# Side-chain substitutions in a minibinder against CML33

The target is the probable calcium-binding protein CML33 from Arabidopsis thaliana.

Target sequence: MNNMSLSDIFERFDTSKDGKISWEEFRDAIHALSPSIPSEKLVEMFIQLDTNGDGQVDAAKFASCMDQTAQSSGGDVEKELKDAFKLYDINCDGKISANELHVVMTRLGEKCTVESCVGMVQAIDVDGDGYIRFVGV

Starting binder sequence: PSKADILISKFNDTLQKFKNLIDSDPPPGEATIVFTMIFYELKSAFFIGKALHKELKRLGDKKSLKEVRAARKEVDLILRFAIMLQKAAFN

Predicted complex (target, then binder):
């Protein structure tokens, strides 16, 4: 079985390798993944992760926060995935075209090209029909 | 190949694609599209893992089922973090 764990993600954020993620490490890691997230939202996220309020996030806090998020959202990640997919599905037809993806990327403040969005759809679209779907791969 | 073998192969391939994306160094201006690709690979791993769990339970393969259950837990945790980031980006 291929191994992937939440601790692998934690280690990528912990650039100082001291077993803890500082605010600065968190900010820099998140901005590298999604530069459009407002600083206010980043602070809120860090506060959620820092469950005991000591200004640092260790692996246990990171995992515990994700478990707590599941409980507060009703515990159904599939429902959250469906809701997240709908943010990309502008015309509500249950599938996402490269043009729809480009519209969403533009709304998120990205200066990506339609060609990049076509490339993403091609990389994900197992069926080769030009669309990304919520169910299936 | 059995149905379980096919699903195991697809699950492993999806996790490898996720790892490759995490290890990528996207040029400036492509970070959000790479994140979206990561999100979709996690979505795929979620559904494939669900189907694999169901098939292994049907077969009574308790050892493989234990391994898949552990892997699905990790996918679920990573996916919830990715959803948190996505929600923050959309405001």
């Amino acid at each position: 079985m291929n191994n992937m764990s939440l601790s692998d993600i934690f280690e990528r954020f912990d650039t100082s390798k001291d077993g803890k993620i500082s605010w600065e490490e968190f900010r820099d890691a998140i901005h590298a993944l999604s530069p459009s997230i407002p600083s206010e939202k980043l602070v809120e996220m860090f506060i959620q992760l820092d469950t005991n309020g000591d200004g640092q996030v260790d692996a246990a806090k990171f995992a515990s926060c994700m478990d707590q998020t599941a409980q507060s959202s009703g515990g159904d990640v599939e429902k959250e995935l469906k809701d997240a997919f709908k943010l990309y599905d502008i015309n509500c037809d249950g599938k996402i075209s490269a043009n729809e993806l480009h519209v969403v990327m533009t709304r998120l403040g990205e200066k990506c090209t339609v060609e990049s969005c076509v490339g993403m759809v091609q990389a994900i679209d197992v069926d080769g029909d030009g669309y990304i779907r919520f169910v299936g791969v | 190949p059995s149905k379980a073998d096919i699903l195991i192969s697809k699950f492993n391939d999806t996790l490898q694609k996720f790892k490759n994306l995490i290890d990528s160094d996207p040029p400036p201006g492509e970070a959000t599209i790479v994140f979206t690709m990561i999100f979709y690979e996690l979505k795929s791993a979620f559904f494939i893992g669900k189907a694999l769990h169901k098939e292994l339970k049907r077969l009574g393969d308790k050892k493989s089922l234990k391994e898949v259950r552990a892997a699905r837990k990790e996918v679920d945790l990573i996916l919830r973090f990715a959803i948190m980031l996505q929600k923050a980006a959309f405001n």

All structures and binding effects here are predictions from computer-generated interfaces, and none is measured.

## Binder helix 2 and the flanking contacts

The T32H+M84L variant is expected to bind on par with the starting sequence, which remains the template, the best design so far and the basis for the next. Binder His32 keeps the contacts of threonine with target Met105, Leu108 and Glu110 and adds hydrogen bonds to target Ser34 and Ser36. Binder Leu84 stays against target Met66 but exchanges Met45 for Thr69. The added hydrogen bonds bring no net benefit in this pairing.

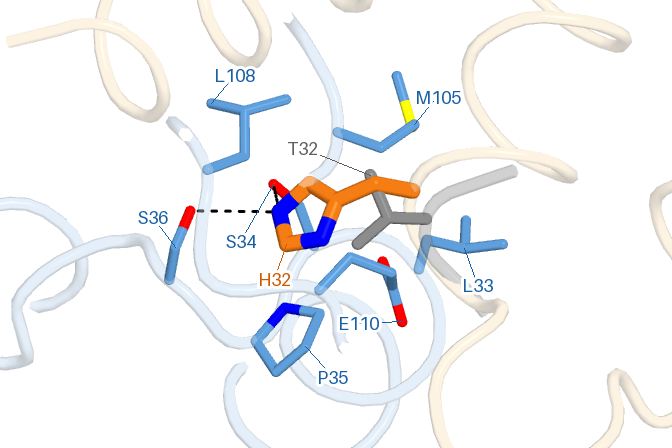
T32H beside target Ser34, Ser36 and Glu110, with the old side chain in gray, the new one in orange and target residues in blue. Each close-up shows one of several predicted models, with close polar atoms joined by dashes; the text counts only contacts that most of the models share.

Against the template, F35L+T36M is predicted to make a poorer binder. Binder Met36 reaches target Met105 but gives up the threonine hydrogen bond to target Tyr88, while binder Leu35 settles against target Leu33, which phenylalanine only grazes. The lost hydroxyl, the longer methionine or the missing aromatic ring could each contribute.

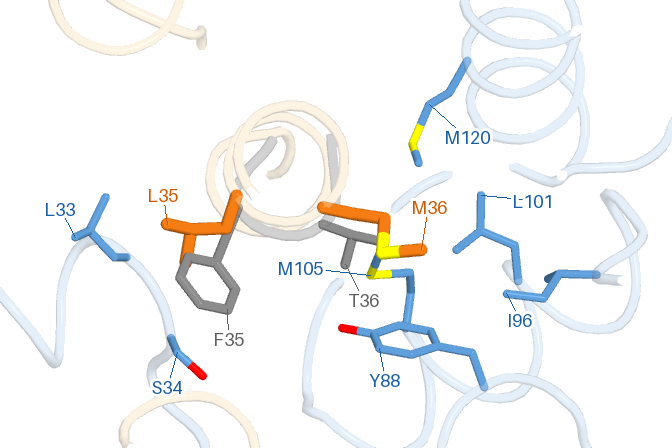
F35L+T36M near target Leu33, Tyr88, Met105 and Met120.

With Q16L+A88K, the modelled interaction is essentially undisturbed. Binder position 16 only brushes target Asn2 as either residue. Binder Ala88 rests on target Ile37, whereas Lys88 lies along target Lys41 and Met45 and forms a salt bridge with Glu44. Such a charge pair may gain little over the hydration it replaces.

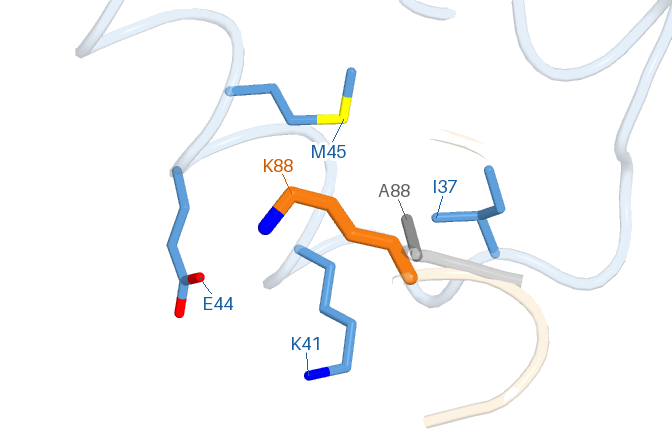
A88K among target Ile37, Lys41, Glu44 and Met45.

I22N+L77V, compared with the template, is predicted to preserve affinity for the target. Binder position 22 still lies against target Arg12, but its backbone hydrogen bond to that residue gives way to a bond from asparagine to the backbone of target Asp8. Binder Val77 retains both partners of leucine, target Leu6 and Met66, suggesting that a smaller aliphatic side chain suffices.

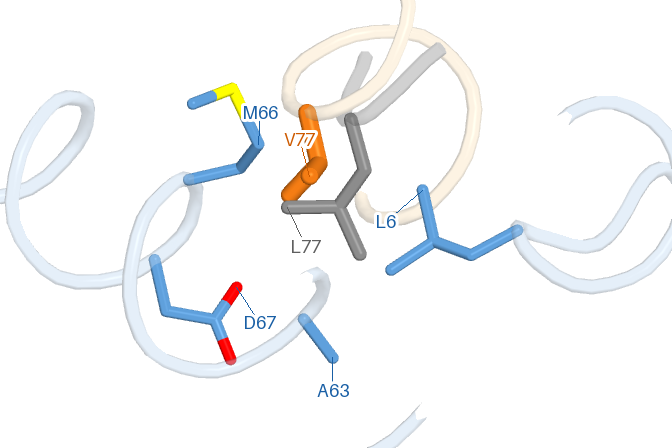
L77V next to target Leu6 and Met66.

The M37F+F47D variant is expected to bind more weakly than the template. Binder Phe37 adds target Ile124 to the existing contact with Met120. Binder Asp47, however, loses the packing of phenylalanine against target Glu78 and Phe134 and only skims Val137. Replacing a ring with a carboxylate near an acidic target residue is a plausible cause, although neither substitution is tested alone.

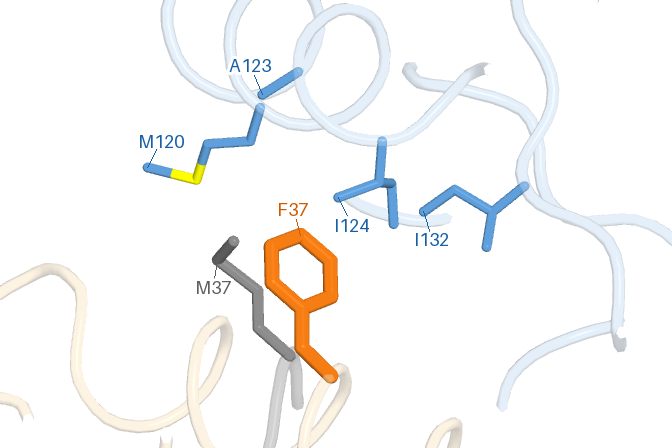
M37F beside target Met120, Ala123 and Ile124.

## The nonpolar faces of the binder helices

Against the template, L77I+L85K is predicted to make a far poorer binder. The complex cannot be modelled reliably, so the new contacts are unknown. In the template, binder Leu77 meets target Leu6 and Met66, and binder Leu85 sits among target Ile30, Ile37 and Met45. Since position 77 accepts valine, the likelier problem is the lysine charge at the hydrophobic site of position 85.

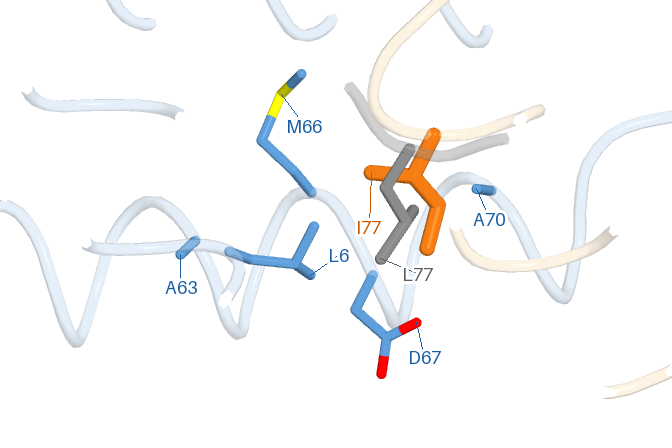
L77I shown with target Leu6, Met66 and Asp67.

With F18I+T36I, the computed interaction is about as strong as in the template. Binder Ile18 keeps target Met4 but no longer reaches Ile9. Binder Ile36 cannot hydrogen-bond to target Tyr88, yet it remains against that ring and Met120 and adds Leu101 and Met105. The hydrogen bond thus appears dispensable, at least when nonpolar packing takes its place.

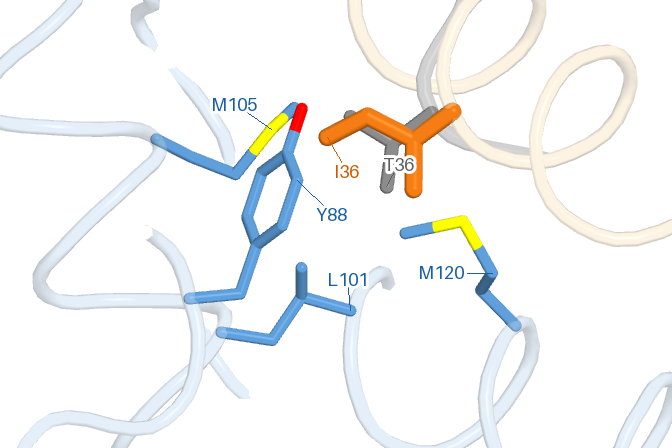
T36I among target Tyr88, Leu101, Met105 and Met120.

I83K+F90S, compared with the template, is predicted to reduce affinity sharply, and no dependable binding arrangement emerges. In the template, binder Ile83 contacts target Glu80 and Leu81, while binder Phe90 covers target Leu87, Tyr88, Val104 and Leu108. A charged lysine and a small polar serine probably replace this packing poorly, but their shares of the loss cannot be separated.

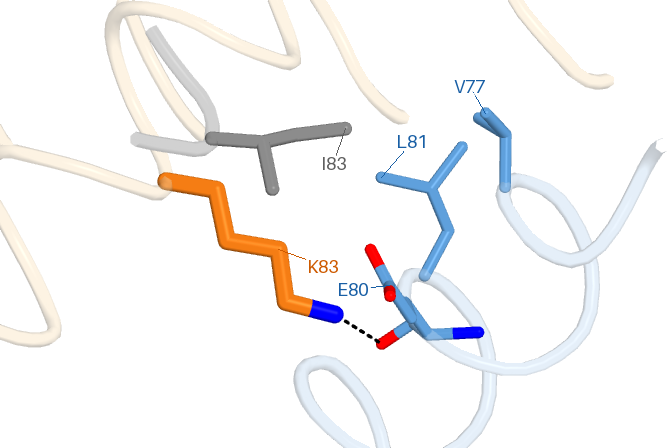
I83K shown with target Val77, Glu80 and Leu81.

The I33R+Y40F variant is expected to bind far more strongly than the template, and it becomes the new template. Binder Phe40 occupies the same pocket as tyrosine, lined by target Phe85, Ile96, Ile124 and Ile132, gaining Tyr88 and losing Met120. Binder Arg33 keeps the contact of isoleucine with target Met120 but loses Met105. Removing a hydroxyl from a nonpolar pocket may spare the cost of stripping away its water, although the arginine could also contribute.

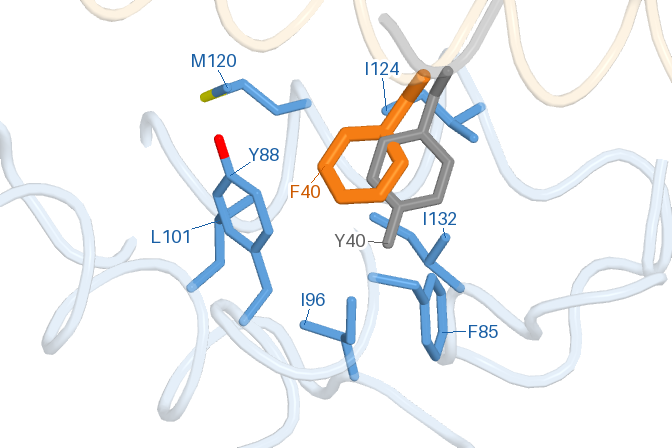
Y40F surrounded by target Phe85, Tyr88, Ile96, Ile124 and Ile132.

Against this template, E41Q+F90L is predicted to leave binding about the same, and it is not carried forward. Binder position 41 stays marginal, with glancing contact to target Ala123 and now also Ile124. Binder Leu90 meets target Leu87, Tyr88, Val104 and Leu108 just as phenylalanine does, so this patch seems to accept hydrophobic bulk without an aromatic ring.

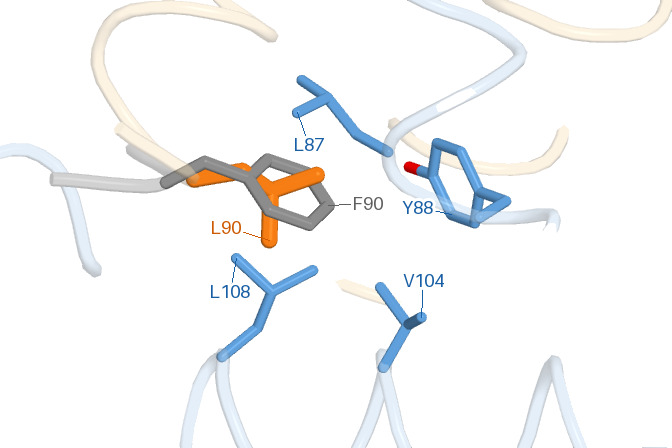
F90L against target Leu87, Tyr88, Val104 and Leu108.

Due to T32H+F46R, the modelled interaction is undermined. Binder His32 again reaches the target loop at Ser34 to Ser36, this time losing Met105. Binder Arg46 forms salt bridges with target Asp76 and Glu78 but lacks the contact of phenylalanine with Leu81. Because T32H is tolerated in the first design, the loss more likely arises at position 46, where charge pairs may not repay the missing nonpolar packing.

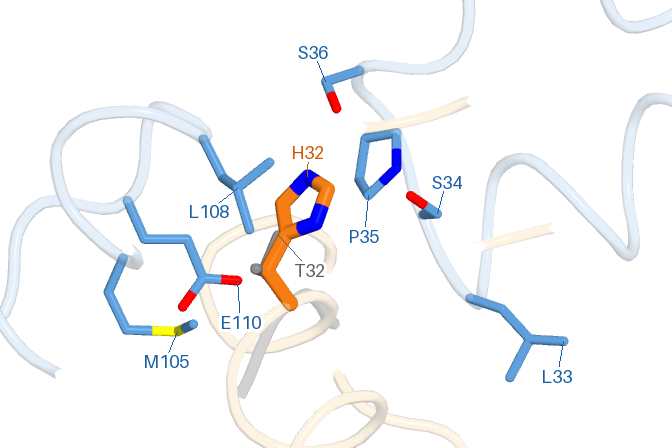
T32H near target Ser34, Pro35, Ser36, Leu108 and Glu110.

## Binder helix 3 and the surroundings of target Tyr88

M37Q+Q86N, compared with the template, is predicted to preserve affinity. Binder Gln37 makes only faint contact with target Met120 and Ile124, against which methionine packs. Binder Asn86 keeps the hydrogen bond to target Tyr88 but, being shorter than glutamine, loses Ala84 and Leu87. Neither original side chain appears essential, and the template is unchanged.

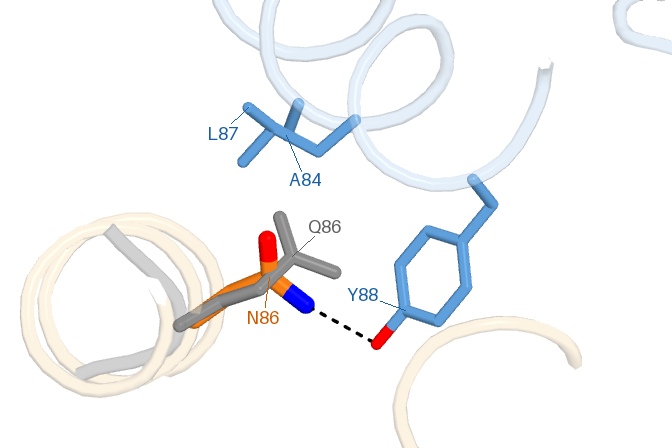
Q86N beside target Ala84, Leu87 and Tyr88.

The I78M+L85I variant is expected to bind slightly more strongly than the template, and both substitutions are carried forward. Binder Met78 retains target Ser5, Leu6 and Ile9 and adds Met4, while binder Ile85 keeps target Ile30 and Met45 but loses Ile37. The longer, flexible methionine may fit the target's N-terminal segment better, though the small gain belongs to the pair.

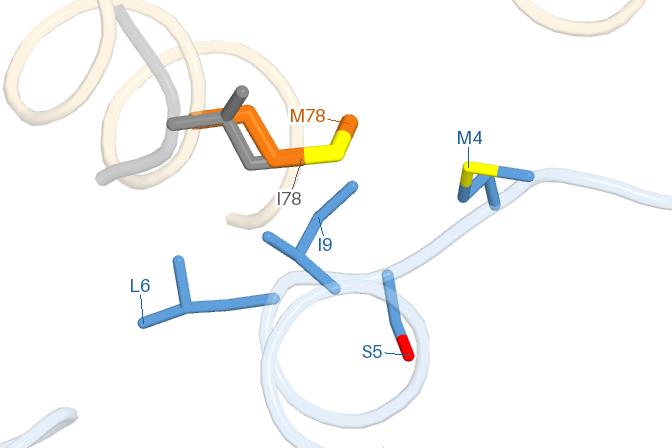
I78M alongside target Met4, Ser5, Leu6 and Ile9.

Against the updated template, T36V+F39L is predicted to make a poorer binder. Binder Val36 has the same partners as threonine, target Tyr88, Met105 and Met120. Binder Phe39 spans target Leu81, Ala84 and Tyr88, whereas leucine reaches only Tyr88. Together with the earlier tolerance of isoleucine at position 36, this points to the smaller side chain at position 39 as the probable cause.

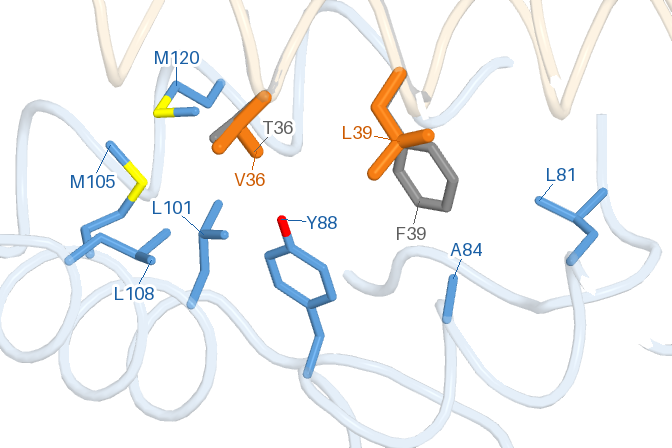
T36V+F39L with target Leu81, Ala84, Tyr88, Met105 and Met120.

Due to Q86G+A88V, the computed interaction is weakened. Binder Gln86 lies against target Ala84, Leu87 and Tyr88, while glycine has no lasting contact with the target. Binder Val88 keeps target Ile37 but loses Met45, and the salt bridge from binder Asp23 to target Arg12 also disappears. Glycine may both leave a gap and destabilize helix 3, although a cost from valine is not excluded.

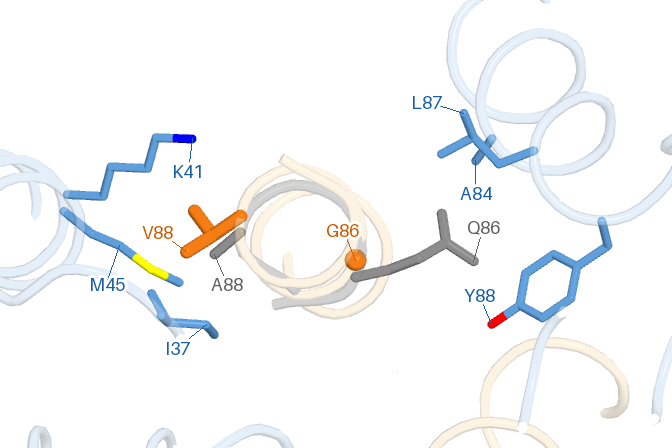
Q86G+A88V with target Ile37, Met45, Ala84, Leu87 and Tyr88.

I48S+F90L, compared with the template, is predicted to reduce affinity for the target. Binder Ser48 still touches target Val137, and binder Leu90 retains all the partners of phenylalanine, so these contacts do not explain the result. Since F90L is tolerated alongside E41Q, reduced hydrophobic bulk at position 48 is a tentative explanation.

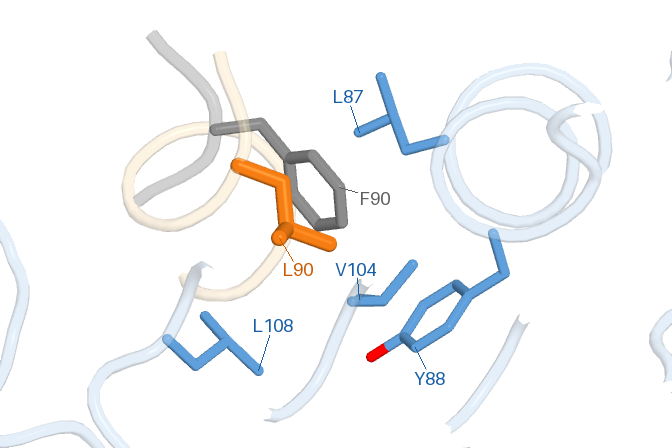
F90L near target Leu87, Tyr88, Val104 and Leu108.

The I8Q+Q86V variant is expected to bind more strongly than the template and replaces it. Binder position 8 has no persistent target contact as either residue. Binder Val86 keeps target Ala84 and Tyr88 while giving up Leu87. A compact nonpolar side chain may suit this surface better than an amide, but no new contact accounts for the gain, and an indirect effect of I8Q remains possible.

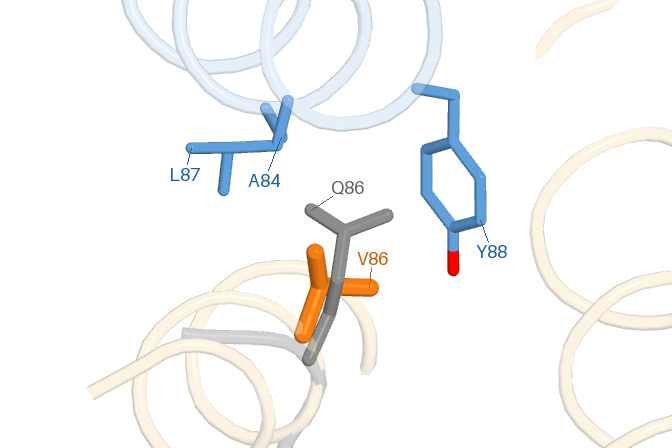
Q86V next to target Ala84, Leu87 and Tyr88.

## The interface as a whole

The best design overall carries I8Q+I33R+Y40F+I78M+L85I+Q86V. It is predicted to bind far better than the starting sequence, and its interface is modelled with confidence.

Final binder sequence: PSKADILQSKFNDTLQKFKNLIDSDPPPGEATRVFTMIFFELKSAFFIGKALHKELKRLGDKKSLKEVRAARKEVDLMLRFAIMIVKAAFN

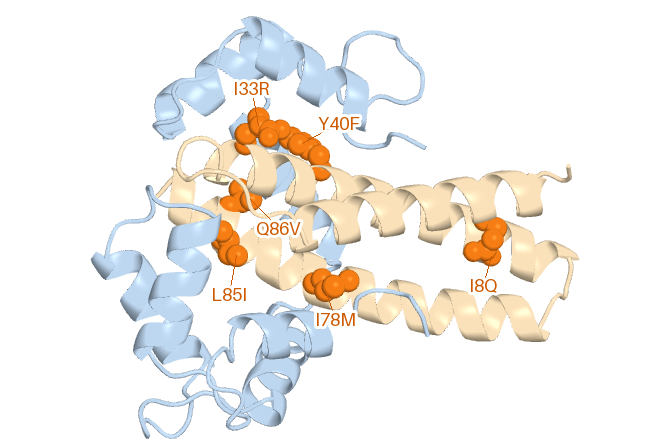
The final complex, with the target in pale blue, the binder in pale orange and the side chains that differ from the start as orange spheres.

The predictions favor a broad hydrophobic surface on binder helices 2 and 3. On helix 2, they favor phenylalanine at position 40, in the pocket of target Phe85, Ile96, Ile124 and Ile132, a preference seen only together with binder Arg33. They also support keeping binder Phe39, Phe46 and Phe47 around target Leu81, and more tentatively binder Ile48 against target Val137.

On helix 3, the favored residues are methionine at 78 against the target's N-terminal segment, aliphatic side chains at 83 and 85, valine at 86 beside target Ala84 and Tyr88, and a large hydrophobic residue at 90, where phenylalanine is the safer choice. Salt bridges from binder Asp23, Lys50 and Lys73 to target Arg12, Glu78 and Asp67, respectively, accompany this surface, although their importance is untested. Designs that add polar contacts at binder positions 32 or 88 show no predicted gain.

Because substitutions come in pairs, each positional preference is an inference. With that limit, the predictions argue against charge at binder positions 46, 47, 83 and 85, a smaller side chain at 39, serine at 48 or 90, and glycine at 86.